# Mutations at the interface between an antibody Fv and ribosomal protein bS16

A lone tryptophan, set on a helix beside a sheet of mixed polar and apolar residues, marks this site on the bacterial small ribosomal subunit protein bS16. The binder is an antibody Fv. All structures and effects on binding described here come from computational prediction, not from laboratory measurement.

Target sequence: MLRIRLSRKGAKKKPFYRIVVAERRSARDGSFVQSLGYYNPRTDPIQLEVDLTEAENWIKKGAQPSDTVGSLLKIARRRKALEPPAASSITTSAPVATPEARHVEPDS

Starting design: VH: QVQLVQSGAEVKKPGASVKVSCKASGYTFTSHPMHWVRQAPGQGLEWMGRIVPGAGIPKYAPRLQDRVTMTRDTSTSTVYMELSSLRSEDTAVYYCARLYDGGDDPDDYWGQGTTVTVSS VL: DVVMTQSPLSLPVTLGQPASISCKSSQSLPLFGGITFLNWFQQRPGQSPRRLIYEGSNLDSGVPDRFSGSGSGTDFTLKISRVEAEDVGVYYCMQNRPTSWTFGQGTRLEIK

This is the structural model for those sequences.
Amino acid sequence: MLRIRLSRKGAKKKPFYRIVVAERRSARDGSFVQSLGYYNPRTDPIQLEVDLTEAENWIKKGAQPSDTVGSLLKIARRRKALEPPAASSITTSAPVATPEARHVEPDS
Amino acid sequence: QVQLVQSGAEVKKPGASVKVSCKASGYTFTSHPMHWVRQAPGQGLEWMGRIVPGAGIPKYAPRLQDRVTMTRDTSTSTVYMELSSLRSEDTAVYYCARLYDGGDDPDDYWGQGTTVTVSS
Amino acid sequence: DVVMTQSPLSLPVTLGQPASISCKSSQSLPLFGGITFLNWFQQRPGQSPRRLIYEGSNLDSGVPDRFSGSGSGTDFTLKISRVEAEDVGVYYCMQNRPTSWTFGQGTRLEIK
């Protein structure tokens, strides 16, 4: 049975965690099937970097997230839902018809 | 001790497919993701994706995901990368690599590279 | 995808002089417990790539201590304190956030 759980990493007094897929009976910091990301609980807001698509694929395949990982995935989903689409990032090839006067930066 | 040995050079025509193998030894094959990185002549490195060998679950770079397939055979400790609908710009050296991503062993290991030439 | 932009793209250096290579990411790379998802690779002519620096500033085994990596957020730097002839090659930064990995376009270091 596969689980999605935290695996401790980092210094003795400054721990942070990997988010991993592992066998239910595996050693706590030994083997895992895959790393999905990282979590640092000691910051405000918390630092969280996780591959949501991969995590959801594993859950569909029957992997069970721990209670803590379940909460972290909810946070990550919320953060992703608030992100603007990647296509809205700054483009250097604005349409030719975009007027120069729209946002002239003579003094910026 | 860790060794990644790739299959030999290939010459292909546009529209064909190529399948490159990478045989791993010297470590527990199912405990480490295997990555593929390519390099066109005179160009930089491009990450193509990786596979988790224990479960056989791949992840592909978005630019290539419609043409690349990664598989493995755990009985021979071998990963495969197949690229379909080949174009001349797919001419490159293709590397398999065991790349560090936060595990216990920080070392990277690279295969010797496989040259794939796509020409009419 | 996170775009990694290196400068300069070509870096001629006199032997024994320092060299510095800049890498900028299109998105801030997070810092987790002193770890940044930023790596530096060297590729000598005719060879497979070799990692020099991982997790932002950790020197790989067997890499001379004249190499160092620094930076955070979007700005990262590889430094060579004294360039030697064996340092000729192409240097790549690479970000390895869990979702997707990308390399910079490379910096060719040459002895002038």

Binder residues carry the prefix HC (heavy chain) or LC (light chain), and residues without a prefix belong to the target. Numbering is sequential along each chain and follows no antibody scheme. Each mutant is made from the running best, initially the starting design.

## 1. HC p.Ile57Val/p.Asp101Val

HC Ile57 in CDR-H2 rests against Trp58 and Lys61, while HC Asp101 in CDR-H3 only grazes Ser35 and Tyr38. In this mutant, binding is predicted to be far weaker than in the starting design, which is retained. No reliable pose emerges, so contacts cannot explain the loss.

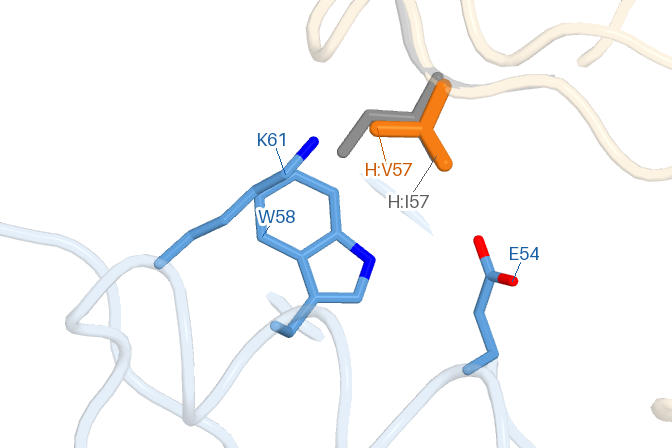
HC p.Ile57Val overlaid on the earlier pose near Glu54, Trp58 and Lys61, with the old side chain gray, the new one orange and target residues blue. Each close-up shows one of several predicted models, with close polar atoms joined by dashes; the discussion ignores those that don't recur across predictions.

## 2. HC p.Gly54Leu/p.Gly103Asn

HC Gly54 in CDR-H2 has no lasting target contact, and HC Gly103 in CDR-H3 brushes Arg18 and Phe32. The predicted consequence for complex formation is a gain, and both mutations enter the running best. HC Leu54 meets Leu2 and Val33, and HC Asn103 lies against Phe32, although HC Tyr100 loses its hydrogen bond to Lys9. Either new side chain may help by covering apolar surface that glycine leaves exposed.

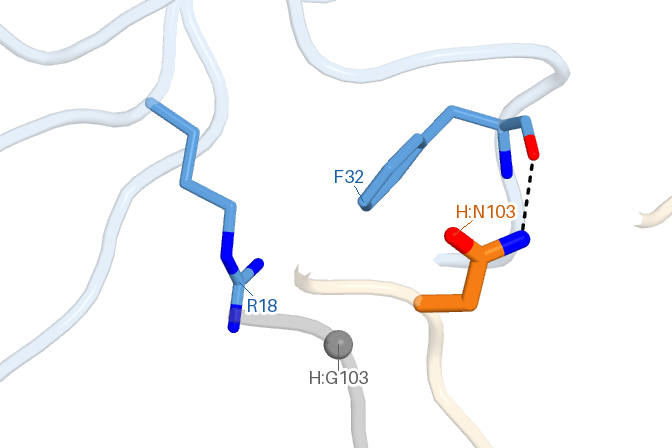
HC p.Gly103Asn with Arg18 and Phe32.

## 3. LC p.Gly33Asn/p.Arg97Tyr

LC Gly33 in CDR-L1 skims Phe16 and Asn40, and LC Arg97 in CDR-L3 forms a salt bridge with Glu49. There is reason to expect that these mutations weaken binding, and neither is kept. LC Asn33 contacts Phe16, while LC Tyr97 touches and hydrogen-bonds to Glu49. The pose shifts: LC Thr99 gains a hydrogen bond to Asp51, but LC Pro98 leaves Leu36, Gly37 and Glu49. A neutral donor may be a poor substitute for a charged partner.

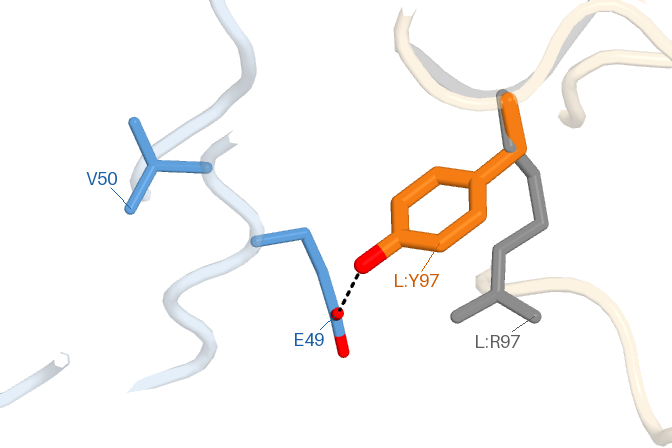
LC p.Arg97Tyr with Glu49 and Val50.

## 4. HC p.Val52Gly/LC p.Pro98Val

HC Val52 in CDR-H2 contacts Gln34 and Trp58, and LC Pro98 in CDR-L3 lies over Leu36, Gly37 and Glu49. After these mutations, the binder is predicted to hold the target far more loosely than the running best does, so both are dropped. The pose is too uncertain to interpret, though adding a glycine and removing a proline could each loosen a loop.

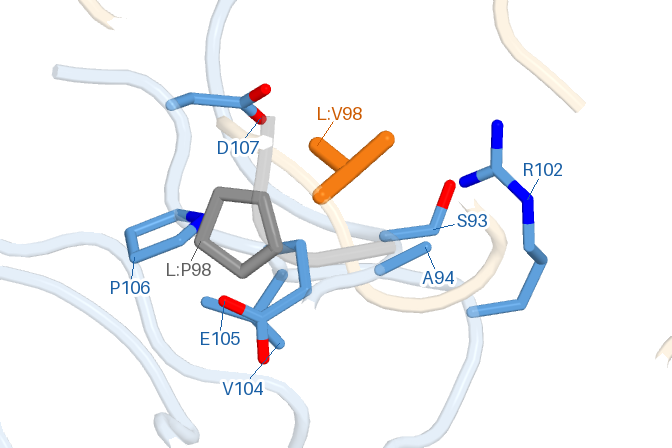
LC p.Pro98Val with target residues including Ser93, Arg102, Val104 and Pro106.

## 5. LC p.Gly33Val/p.Arg97Asn

LC Gly33 sits at the fringe of Phe16 and Asn40, and LC Arg97 pairs with Glu49. In this mutant, modelled binding is weaker than in the running best, which stands. LC Val33 reaches Phe16 and LC Pro30 reaches Glu49, but LC Asn97 makes no lasting contact. LC Phe32 also loses Tyr39, and LC Pro98 loses Glu49. Short, uncharged asparagine probably cannot replace the salt bridge.

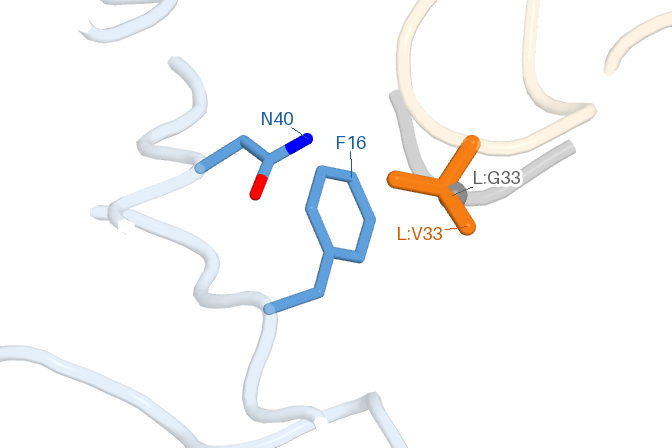
LC p.Gly33Val with Phe16 and Asn40.

## 6. HC p.Pro33Tyr/LC p.Phe32Leu

HC Pro33 in CDR-H1 grazes Val33, whereas LC Phe32 in CDR-L1 nestles among Phe16, Tyr38, Tyr39, Asn40 and Gln47. The computed effect on complex formation is a loss, and the pair is set aside. HC Tyr33 contacts Gln34 and hydrogen-bonds to the Ser35 backbone. However, LC Leu32 misses Tyr39, LC Leu31 loses its backbone hydrogen bond to Gln47, and LC Pro98 leaves Leu36 and Glu49. Poorer light-chain packing may outweigh the additions.

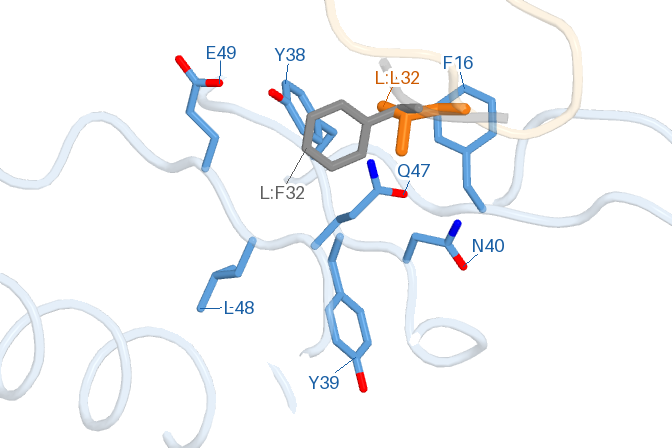
LC p.Phe32Leu with Phe16, Tyr38, Tyr39, Asn40 and Gln47.

## 7. LC p.Phe37Trp/p.Glu55Ile

LC Phe37 in CDR-L1 leans on Tyr38, and LC Glu55 in CDR-L2 forms a salt bridge with Lys9. These mutations are expected to weaken binding and are not carried forward. LC Trp37 keeps Tyr38 and adds Glu49, while LC Ile55 has no stable partner. Either the missing charge or the bulkier ring could be responsible.

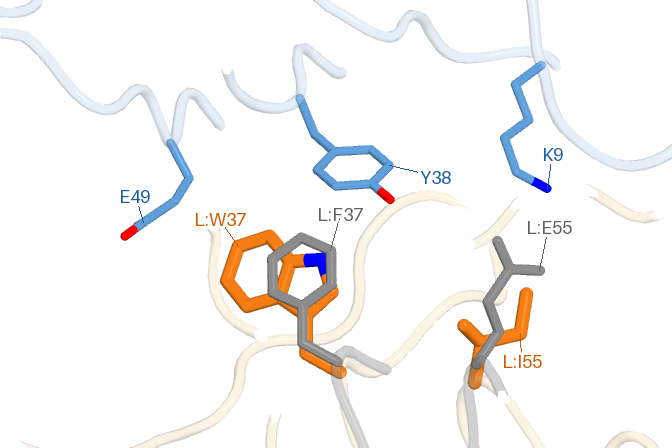
LC p.Phe37Trp/p.Glu55Ile with Lys9, Tyr38 and Glu49.

## 8. LC p.Pro30Lys/p.Phe32Trp

In CDR-L1, LC Pro30 lightly touches Glu49, and LC Phe32 occupies the patch around Tyr38 and Gln47. After these mutations, the predicted hold on the target is far looser, and the running best is unchanged. The Fv cannot be placed with confidence, so crowding by the larger ring remains a conjecture.

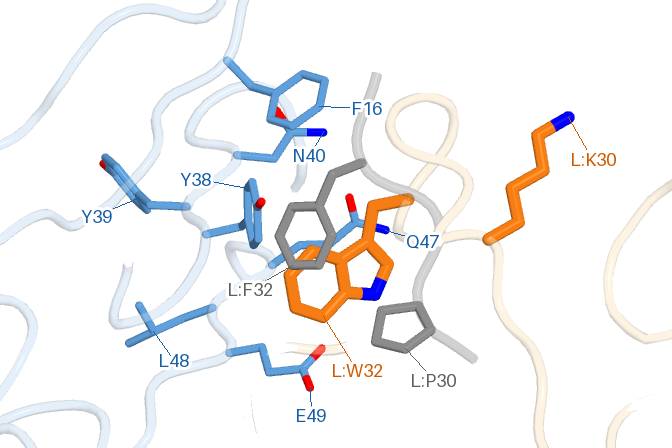
LC p.Pro30Lys/p.Phe32Trp with Phe16, Tyr38, Tyr39, Gln47 and Glu49.

## 9. HC p.Val52Trp/LC p.Phe32Met

HC Val52 touches Gln34 and Trp58, and LC Phe32 touches Phe16, Tyr38, Tyr39, Asn40 and Gln47. In this mutant, predicted binding is weaker than in the running best, which is retained. The Fv repositions, with HC Trp52 against Val33 and Gln34 and hydrogen-bonded to Gln34 and Glu54. LC Met32 keeps only Tyr38 and Gln47, suggesting that a flexible chain fills this patch less well than a phenyl ring.

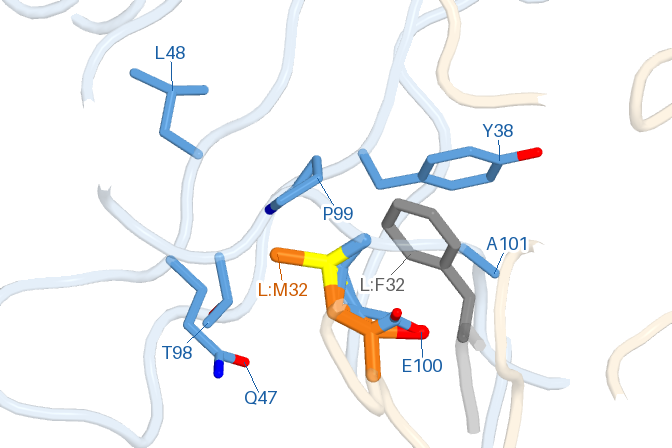
LC p.Phe32Met with Tyr38, Gln47, Leu48 and the target segment from Thr98 to Ala101.

## 10. HC p.Asp101Glu/LC p.Leu31Val

HC Asp101 brushes Ser35 and Tyr38, and LC Leu31 in CDR-L1 makes a backbone hydrogen bond to Gln47. The predicted consequence for complex formation is essentially nil, and the running best stays. HC Glu101 remains marginal, and LC Val31 preserves the hydrogen bond, as a main-chain interaction allows. LC Phe32 loses Asn40 and LC Glu55 loses its bridge to Lys9, suggesting that neither contact is essential.

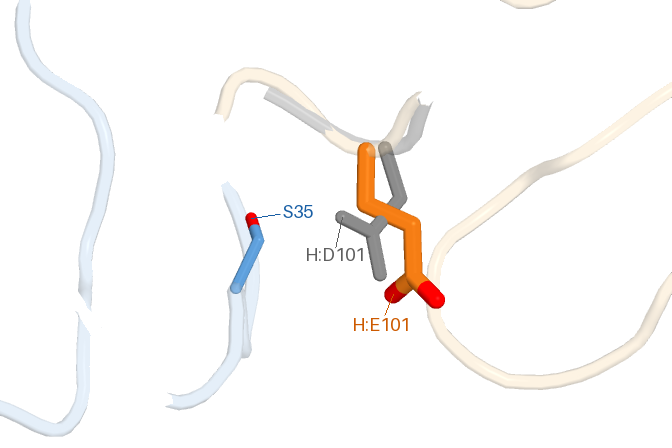
HC p.Asp101Glu with Ser35.

## 11. HC p.Val52Ala/p.Pro58Thr

In CDR-H2, HC Val52 abuts Gln34 and Trp58, while HC Pro58 has no consistent target contact. There is reason to expect that these mutations make binding much stronger, and both join the running best. HC Ala52 keeps Trp58, and HC Thr58 remains unengaged. Elsewhere, HC Ile57 gains Glu54 and Asn57, and HC Pro33 gains Gln34. The smaller side chain, the removal of proline or both may let the loop settle against the helix.

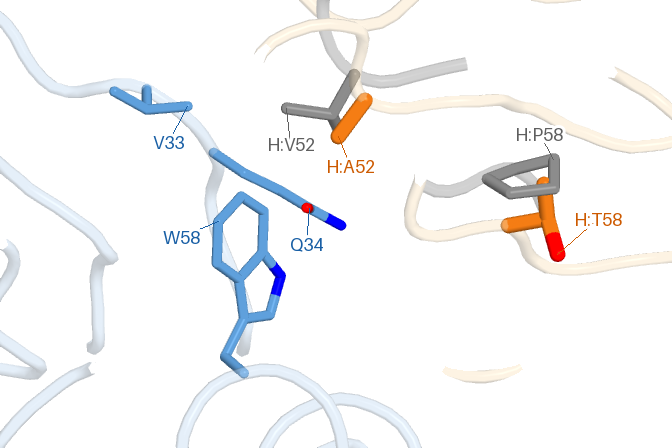
HC p.Val52Ala/p.Pro58Thr with Val33, Gln34 and Trp58.

## 12. HC p.Ala55Ser/LC p.Leu38Phe

HC Ala55 in CDR-H2 rests on Trp58 and Lys61, whereas LC Leu38 in CDR-L1 lacks a steady partner. After these mutations, the binder is predicted to hold on about as tightly as the running best does, and neither is adopted. HC Ser55 keeps Trp58 but not Lys61, and LC Phe38 gains no contact. Serine is probably small enough to stand in for alanine.

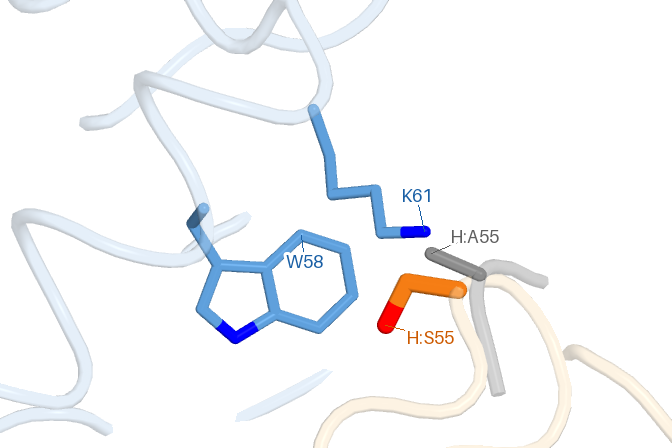
HC p.Ala55Ser with Trp58 and Lys61.

## 13. HC p.Ile57Glu/LC p.Arg97Asn

HC Ile57 spans Glu54, Asn57, Trp58 and Lys61, and LC Arg97 lies against Glu49 in a salt bridge. In this mutant, computed binding is far weaker than in the running best, and both mutations are discarded. No dependable pose shows why. Adding an acid near Glu54 while removing the countercharge to Glu49 is plausibly unfavorable.

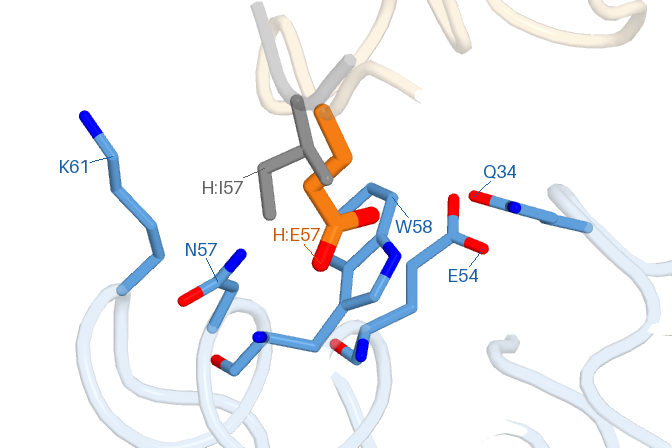
HC p.Ile57Glu overlaid on the earlier pose with Gln34, Glu54, Asn57, Trp58 and Lys61.

## 14. HC p.Arg50Leu/p.Asp104Lys

HC Arg50 in CDR-H2 forms salt bridges with Asp51 and Glu54, and HC Asp104 in CDR-H3 grazes Ser31. The modelled effect on complex formation is negligible, so the running best stands. HC Leu50 only skims Gln34 and Glu54, while HC Lys104 contacts Gly30. The bridges may contribute little on balance, or the lysine may offset their loss.

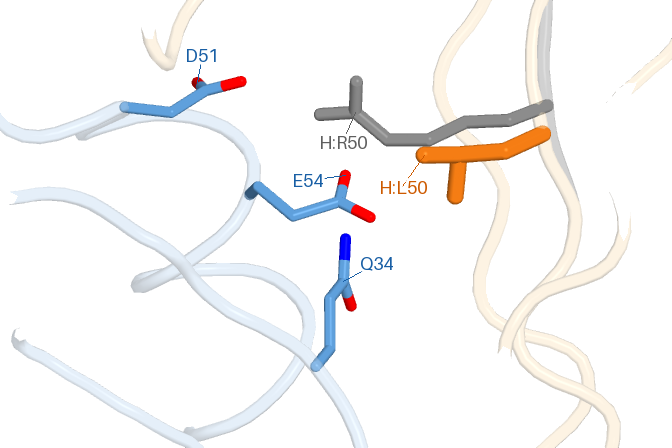
HC p.Arg50Leu with Gln34, Asp51 and Glu54.

## 15. HC p.Pro33Gly/p.Ala55Phe

HC Pro33 lies against Gln34, and HC Ala55 against Trp58 and Lys61. These mutations are expected to weaken binding greatly and are not kept. HC Phe55 retains both partners and adds Leu2, whereas HC Gly33 merely brushes Val33. The contacts hardly explain so large a loss, which might reflect a more flexible CDR-H1 or crowding beside Trp58.

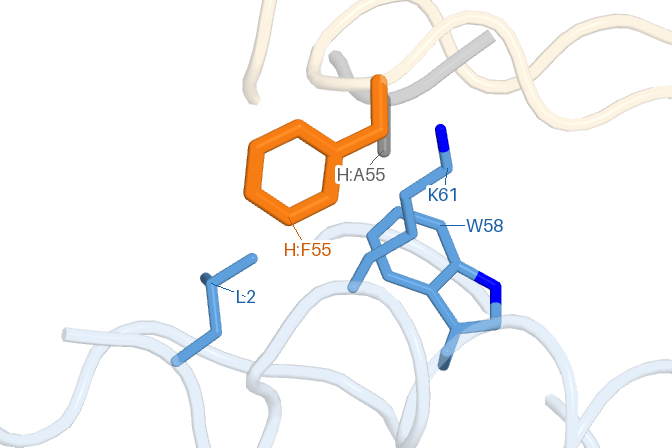
HC p.Ala55Phe with Leu2, Trp58 and Lys61.

## 16. HC p.Ile57Tyr/LC p.Ile35Gln

HC Ile57 covers the helix around Trp58, and LC Ile35 in CDR-L1 contacts Lys9 and Phe16. After these mutations, the predicted grip is far looser than that of the running best, which remains. HC Tyr57 touches Asn57 and Trp58 and hydrogen-bonds to the Asn57 backbone, but LC Gln35 disengages. Despite new contacts elsewhere, HC Ala52 loses Trp58, HC Pro33 loses Gln34, and LC Leu31 loses Gln47. Either isoleucine may supply an apolar fit that its replacement cannot.

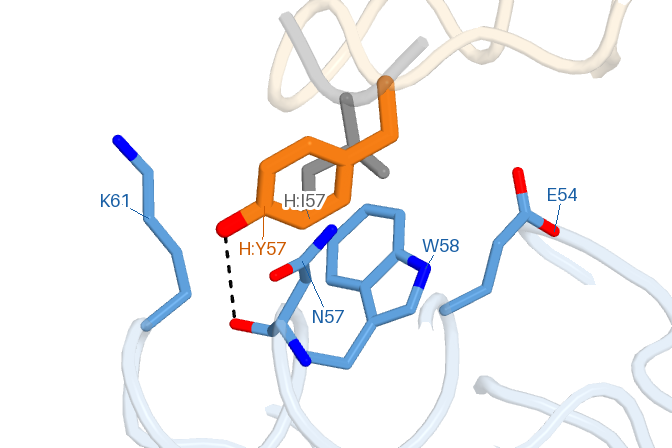
HC p.Ile57Tyr with Glu54, Asn57, Trp58 and Lys61.

## 17. HC p.Arg50Leu/p.Ile57Gly

HC Arg50 pairs with Asp51 and Glu54, and HC Ile57 sits on the adjoining helix surface. In this mutant, binding is predicted to be far weaker than in the running best, and the pair is dropped. The pose moves, HC Leu50 meets Gln34 as HC Pro33 leaves it, and HC Gly57 scarcely reaches the helix. Because mutant 14 tolerates HC p.Arg50Leu, removal of the isoleucine is the likelier cause.

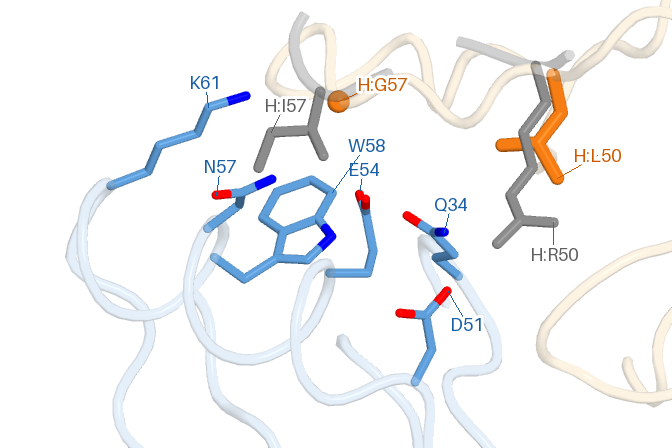
HC p.Arg50Leu/p.Ile57Gly with Gln34, Asp51, Glu54, Asn57, Trp58 and Lys61.

## 18. HC p.Thr30Val/LC p.Arg97Ala

HC Thr30 in CDR-H1 grazes Val33, and LC Arg97 bridges to Glu49. The predicted consequence for complex formation is a large loss, and neither mutation is kept. HC Val30 remains peripheral, while LC Ala97 has no stable contact. LC Pro98 also loses Glu49, and HC Pro33 loses Gln34. The missing arginine is the more probable explanation.

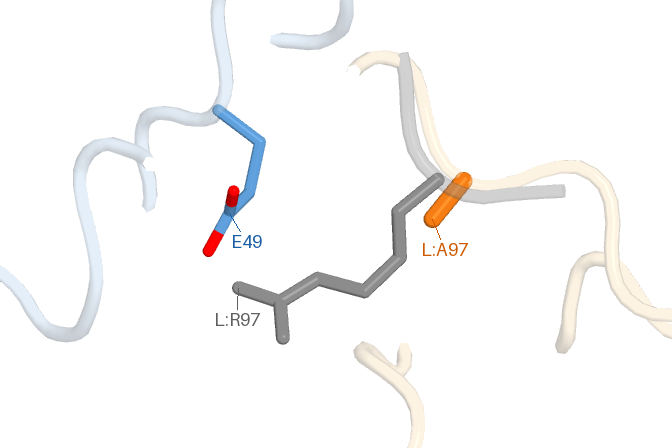
LC p.Arg97Ala with Glu49.

## The final design and what the predictions favor

The overall best is mutant 11, which carries HC p.Val52Ala/p.Gly54Leu/p.Pro58Thr/p.Gly103Asn. Its predicted binding is far stronger than that of the starting design, and its interface is modelled with moderate confidence.

Final design: VH: QVQLVQSGAEVKKPGASVKVSCKASGYTFTSHPMHWVRQAPGQGLEWMGRIAPLAGITKYAPRLQDRVTMTRDTSTSTVYMELSSLRSEDTAVYYCARLYDGNDDPDDYWGQGTTVTVSS VL: DVVMTQSPLSLPVTLGQPASISCKSSQSLPLFGGITFLNWFQQRPGQSPRRLIYEGSNLDSGVPDRFSGSGSGTDFTLKISRVEAEDVGVYYCMQNRPTSWTFGQGTRLEIK

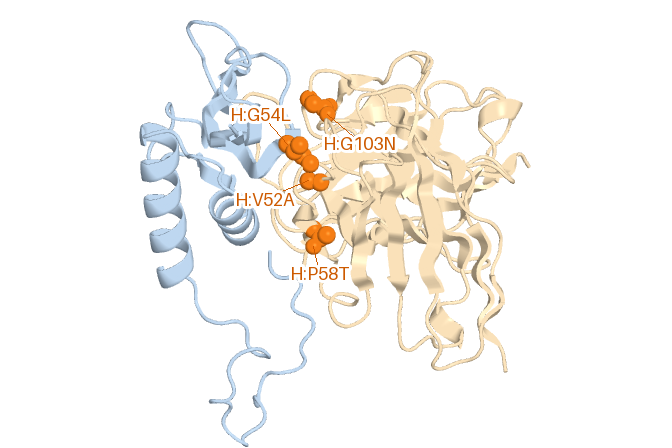
The final complex, with the target pale blue, the binder pale orange and side chains that differ from the start as orange spheres.

Because every mutant combines two mutations, preferences at single positions are inferences. Around Trp58, the predictions favor a compact, apolar CDR-H2: isoleucine at HC 57, alanine or serine at HC 55, and HC Ala52 together with HC Thr58. They also favor the pair HC Leu54 and HC Asn103, which covers Leu2, Val33 and Phe32.

On the sheet, they favor the phenyl ring of LC Phe32 beside Tyr38 and the long, positive LC Arg97 opposite Glu49. Apolar LC Ile35, LC Phe37 and LC Pro98 appear to support these contacts, as does the backbone hydrogen bond from LC 31, where leucine or valine serves. The HC Arg50 salt bridges seem more negotiable.

The predictions argue against replacing HC Ile57, LC Phe32 or LC Arg97, placing large aromatics at HC 52 or HC 55, or reducing packing residues to glycine. They also disfavor trading close packing for additional hydrogen bonds.